The target is the S4 RNA-binding domain of tyrosine–tRNA ligase from Mycoplasma mycoides subsp. mycoides SC: TKVIDALIEVKAASSKREAREFLTNKAIMINNQIIEDENTLISSFDLIQNKYLLVKKGKKKYFVILIK

The starting design is a 93-residue minibinder: SIIIEAVENEGEEEEEDEDLSDQERTVNALARAIGRDRIRELKKGISRYEIARGVNQLAKNYPGIRDKMLKYFKNNMSKSDYLEIKRLVKLLQ

Here is the predicted structure of the unmutated complex.
């Protein structure tokens, strides 16, 4: 699963175009890393307790993704 | 497979320019999201022991999360489950 698809699924972005804009504007941070490449795989990140991934959008919006 | 579920903190009120630190915001978000997921897992049969162990494991990397998760559990599960989890959290600390 790509970061761009995950952003749409959790409704952090309403479209791929909007998700790309967030990524290119450096608005998306995962594991304290700014993520700019839409092709980045969710599986490439270390998970909290092997299940959770924290995604920060901008300065105040947080999404926690549950992964099996 | 990936089950994608979001817990948003949109609408969190910030009154001053001295906002919560990124660390505190992280702890708040994780406590709410993981707390909710652990309650679901409790209903599906995960043991209170495993929940308590997980809380203490999170506390190693996220200062303050123990108290926030216990508060979440107090408000969102049965009293008997909460008291046993609280007891185990203290015992296993």

The site combines a largely hydrophobic strand surface on the target (Y52, L54 and Y62 to I67) with loop residues that include I48, Q49, K60 and K61. The binder's first strand runs along target F63 to K68, its first helix crosses target Y62, L54 and Y52, and its second helix meets target Q49. All structures and effects on binding are computational predictions, not measurements. Each round mutates the incumbent, the best design so far.

Round 1 tests E8→Q + L58→N, and predicted recognition of the target is far poorer. Binder position 8, in the first strand, rests against target F63 with either side chain. In the second helix, L58 lies against target Q49, whereas N58 hydrogen-bonds to it. Binder R38 also loses its hydrogen bond to target Y52. Giving up nonpolar packing at position 58 may be the cost, but the mutations are not tested separately.

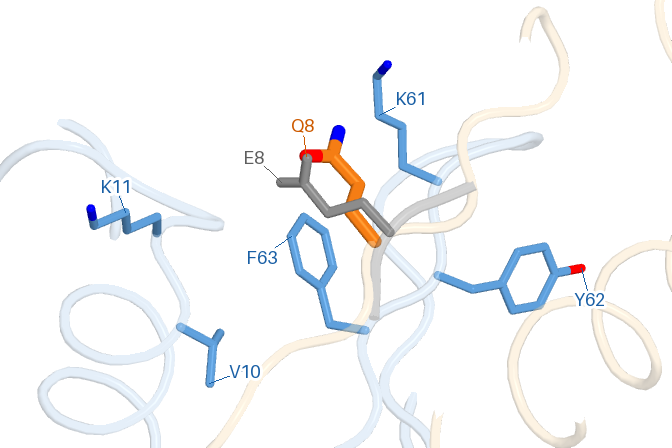
Binder E8→Q, with the old side chain in gray, the new one in orange, and target V10, K11, K61, Y62 and F63 in blue. Dashes in these pictures mark polar contacts in a single prediction; a bond that most other predictions lack is treated as absent in the text.

Round 2 introduces L30→Q + G54→V, which is predicted to bind far worse than the incumbent. Binder L30, in the first helix, originally sits against target I48 and L54, while the backbone of G54, in the second, hydrogen-bonds to target Q49. The variant cannot be placed reliably on the target. An amide in a hydrophobic patch and crowding where glycine stood are both possible causes.

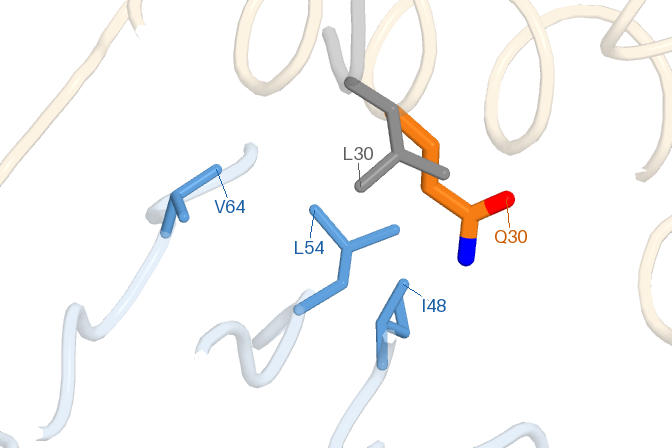
Binder L30→Q with target I48, L54 and V64.

Following I34→W in round 3, the binder is expected to bind much more weakly. Binder I34, in the first helix, contacts target Y52, and the tryptophan variant yields no dependable complex. The indole may be too large for the space beside that ring.

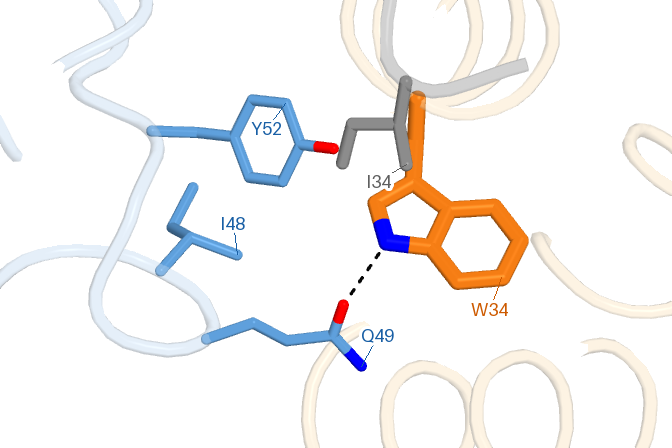
Binder I34→W with target I48, Q49 and Y52.

The L30→R variant of round 4 is computed to bind far less strongly. Its binding geometry is uncertain, so no new contacts can be assigned. A long, charged side chain is presumably a poor substitute for leucine against target I48 and L54.

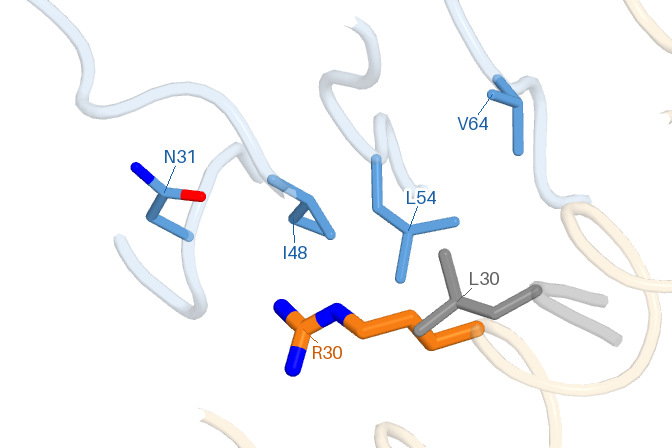
Binder L30→R with target N31, I48, L54 and V64.

With L30→V in round 5, predicted recognition is poorer. Valine still touches target L54 but no longer reaches I48. Elsewhere, binder I2, A6 and R25 lose their packing against target T1, F63 and K60, respectively. The penalty is milder than with arginine, suggesting that position 30 needs both nonpolar character and the reach of leucine. The starting design remains the incumbent.

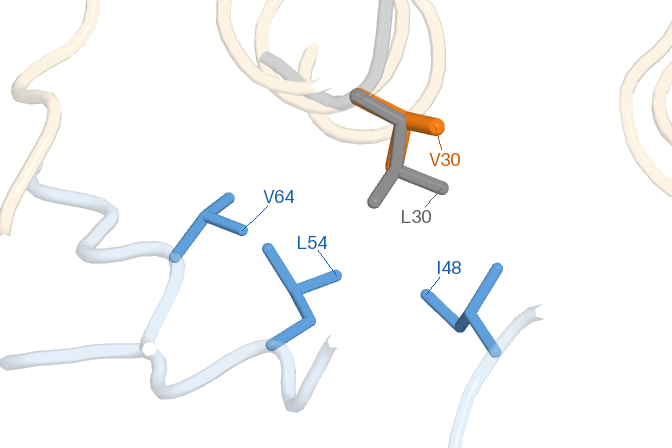
Binder L30→V with target I48, L54 and V64.

Round 6 tests T26→A, which is predicted to bind better than the incumbent and replaces it. In the first helix, binder T26 lies against target L54, whereas A26 lies against target Y62. The backbone of binder D22 gains a hydrogen bond to that tyrosine, and binder V7 takes over from A6 in contacting target F63. Removing a hydroxyl from this nonpolar surface may let the helix settle more favorably. Binder R38 again loses its hydrogen bond to target Y52, so that loss alone is unlikely to explain round 1.

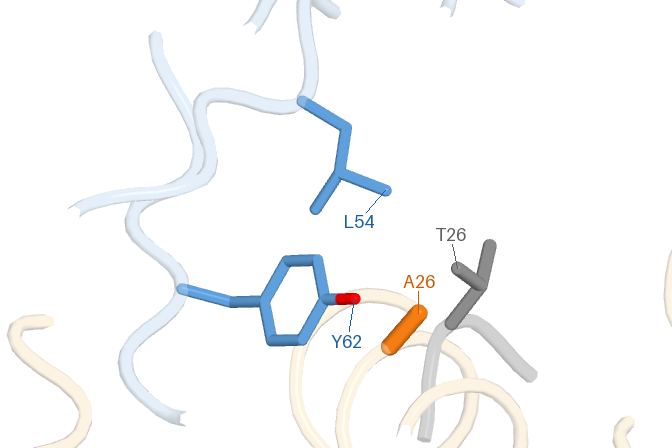
Binder T26→A with target L54 and Y62.

Following A6→Y + A26→V in round 7, modelled binding is about as strong as before. In the binder's first strand, Y6 only grazes the target near F63 and V64, much as alanine does. Binder V26 contacts both target L54 and Y62, while the binder's R38 hydrogen bond returns and its D22 backbone bond disappears. Since valine resembles threonine in size, the preceding gain may owe more to polarity than to bulk, although the paired mutation limits that inference. Neither change is kept.

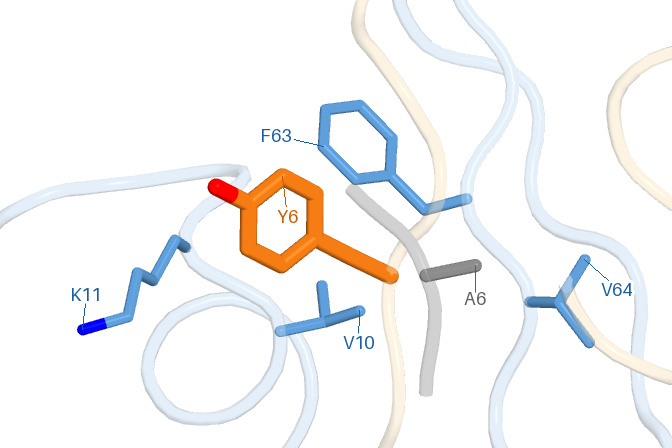
Binder A6→Y with target V10, K11, F63 and V64.

The I3→E variant of round 8 is expected to bind about as strongly as the incumbent. This strand position keeps its contact with target K68 and adds a backbone-to-backbone hydrogen bond there, while binder V7 loses contact with target F63. An acid beside the lysine brings no evident net benefit and is not adopted.

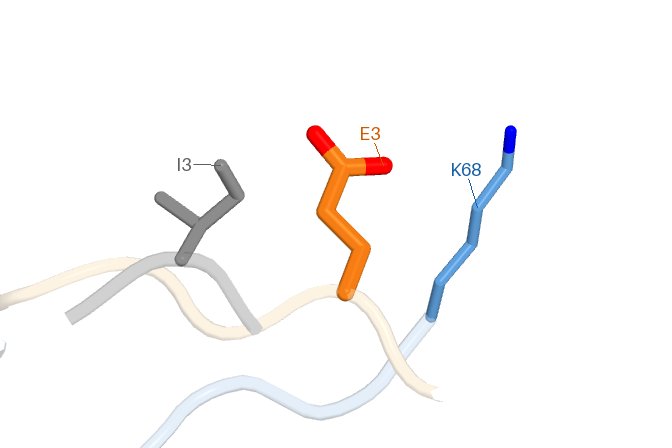
Binder I3→E with target K68, the old binder superimposed on the new pose.

With I2→Q + V7→F + R38→Y + Q57→S in round 9, predicted recognition is better. Binder positions 2 and 7 exchange packing against target I67 and F63 for main-chain hydrogen bonds with target K68 and V64, respectively. Binder I4 and E5 also pair with the backbone of target L66, as expected of a strand extending a β-sheet. In the first helix, Y38 preserves the hydrogen bond to target Q49 while removing a positive charge near target K51. Position 57, in the second helix, only brushes Q49 before and after. Better strand pairing and reduced repulsion are both plausible contributors, but no mutation is isolated. All four carry forward.

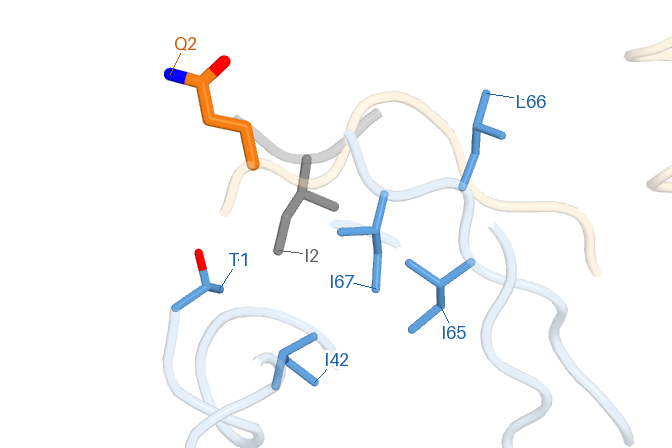
Binder I2→Q with target T1, I42, I65, L66 and I67.

Round 10 tests N9→T, and variant and incumbent are predicted to bind about equally well. Binder N9, in the loop after the strand, hydrogen-bonds to the backbone of target Y62, whereas T9 makes only marginal contact. The contacts do not explain why this loss is tolerated. Asparagine stays.

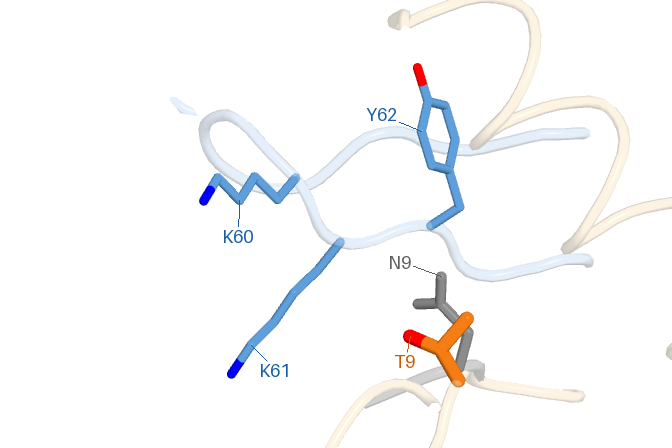
Binder N9→T with target K60, K61 and Y62.

Following E5→Q + E10→Q in round 11, computed binding is essentially unchanged. Binder Q5 keeps the glutamate's backbone pairing and packing with target L66. Loop position 10 goes from no stable contact to a glancing one with target K61. Neither negative charge appears necessary, and the incumbent stands.

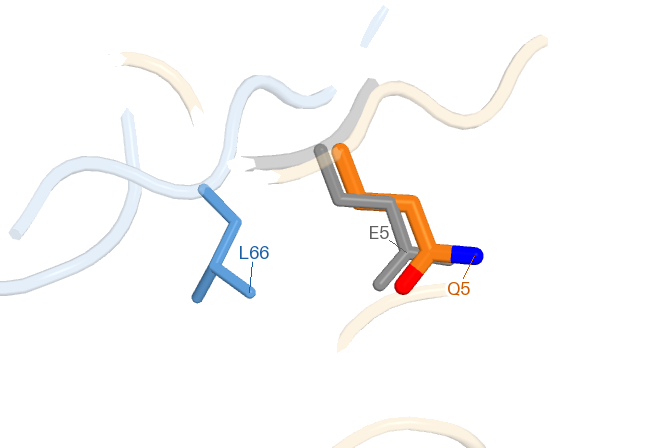
Binder E5→Q with target L66.

The I34→Y variant of round 12 is predicted to bind far less strongly. Where isoleucine sits against target Y52, tyrosine leaves no trustworthy bound structure to inspect. Together with the tryptophan result, this suggests that a large aromatic side chain does not fit at binder position 34.

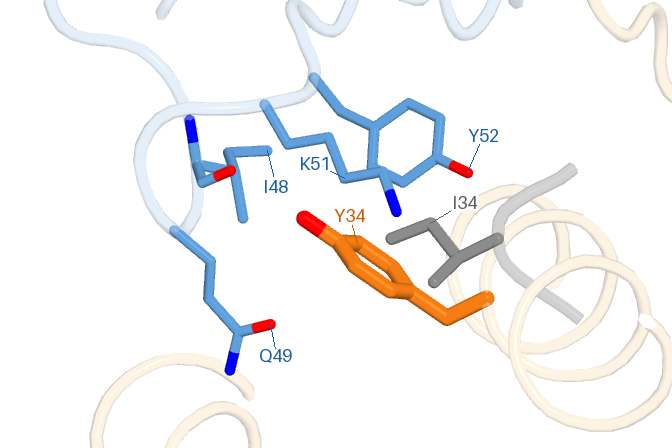
Binder I34→Y with target I48, Q49, K51 and Y52.

With I3→K + F7→V + A29→V + S80→K in round 13, predicted recognition is intact. Binder I3 lies against target A6, E9 and I65 in the incumbent, whereas K3 pairs with the backbone of target K68. The strand appears to slide: binder Q2 and I4 lose their backbone bonds, and I4 moves onto target T1, I65 and I67. Binder V7 keeps the main-chain bond to target V64, which therefore does not require phenylalanine. In the first helix, V29 firms up a slight contact with target Y62, while position 80, in the fourth, has no stable target contact either way. The changes may offset one another, and none is retained.

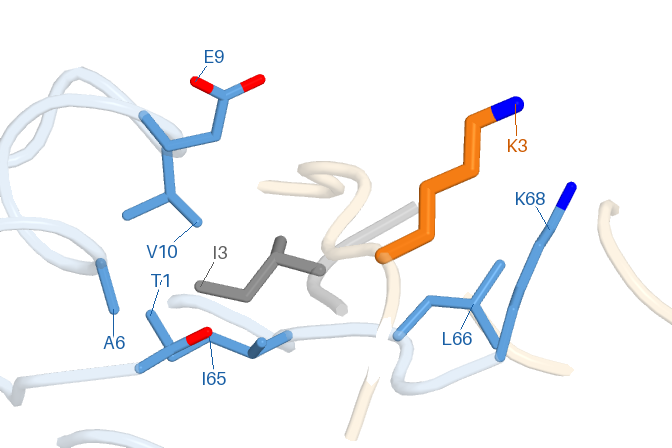
Binder I3→K with target A6, E9, V10, I65 and K68.

Round 14 introduces A29→L + S47→T, which is predicted to bind better than the incumbent. Binder A29 only skims target L54, Y62 and V64, whereas L29 packs against Y62, F63 and V64. Binder I3 also gains contact with target V10, and binder E8 forms a salt bridge with target K61. Loop position 47 has no persistent target contact with either residue. Leucine filling space over the hydrophobic strand is thus the likelier explanation, though it is not tested alone. Both mutations enter the incumbent.

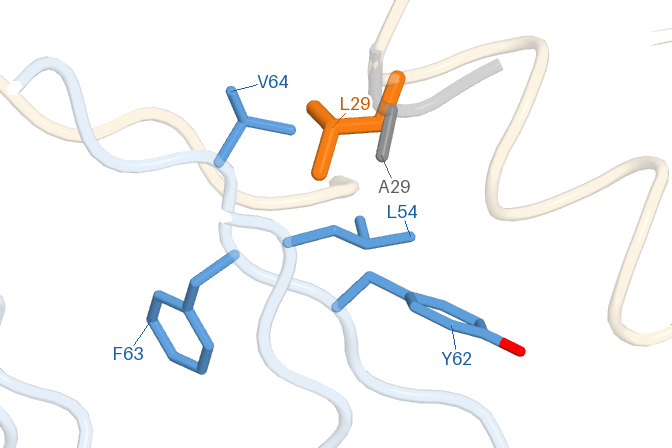
Binder A29→L with target L54, Y62, F63 and V64.

Following S1→N + L58→H in round 15, modelled binding is much weaker. At the binder's N-terminus, N1 keeps the backbone hydrogen bond to target T1 and adds contact with target I67. Binder H58 still lies against target Q49 and now hydrogen-bonds to it, while the backbone bond from binder G54 to Q49 is lost. As in round 1, a more polar residue at position 58 accompanies a large decline, although each case includes a second mutation.

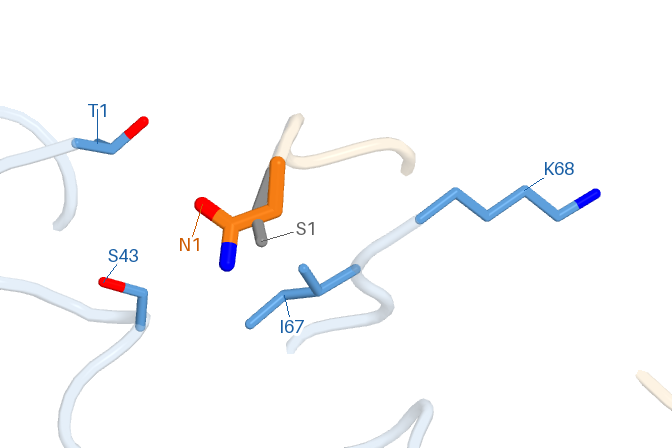
Binder S1→N with target T1, S43, I67 and K68.

The L58→I variant of round 16 is expected to bind about as strongly as the incumbent. Isoleucine keeps the contact with target Q49 and adds target I48. Binder S57 gains a hydrogen bond to Q49 as binder G54 loses its own. The G54 bond therefore seems replaceable, and nonpolar character at position 58 better fits all three substitutions tried there. Leucine is retained.

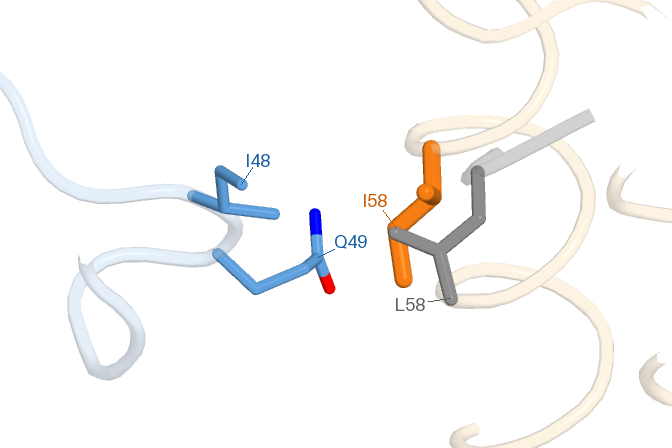
Binder L58→I with target I48 and Q49.

The best design overall comes from round 14 and is predicted to bind far better than the start, with a confidently modelled interface. It carries I2→Q + V7→F + T26→A + A29→L + R38→Y + S47→T + Q57→S.

Its sequence is: SQIIEAFENEGEEEEEDEDLSDQERAVNLLARAIGRDYIRELKKGITRYEIARGVNSLAKNYPGIRDKMLKYFKNNMSKSDYLEIKRLVKLLQ

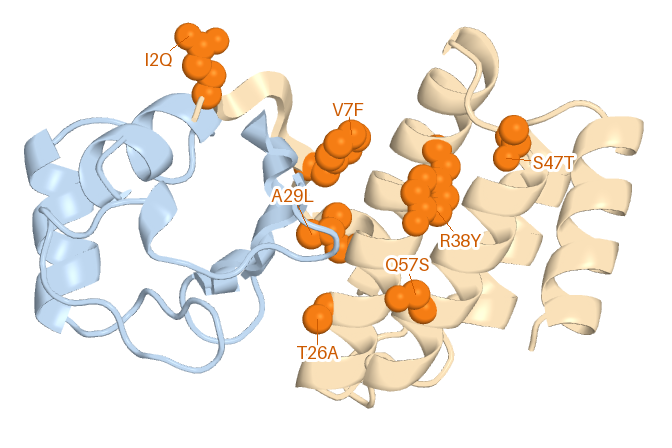
The final complex, with the target in pale blue, the binder in pale orange, and side chains that differ from the start as orange spheres.

Against this target, the predictions favor a nonpolar helix face beside a paired strand. On the binder's first helix, they favor a small nonpolar residue at 26 against target L54 and Y62, probably leucine at 29 over target Y62 to V64, leucine at 30 reaching target I48, and isoleucine at 34 against target Y52. The strand pairs with the backbone of target V64, L66 and K68 and tolerates varied side chains. Near target Q49, the predictions lean toward leucine or isoleucine at binder position 58 and possibly an uncharged hydrogen-bonding residue at 38. Salt bridges from binder D22 to target K56, and from binder D37 and E41 to target K51, flank the helix face, although no mutation tests them. The predictions disfavor charged or shorter residues at 30, large aromatics at 34 and, on evidence from paired mutations only, neutral polar residues at 30 or 58.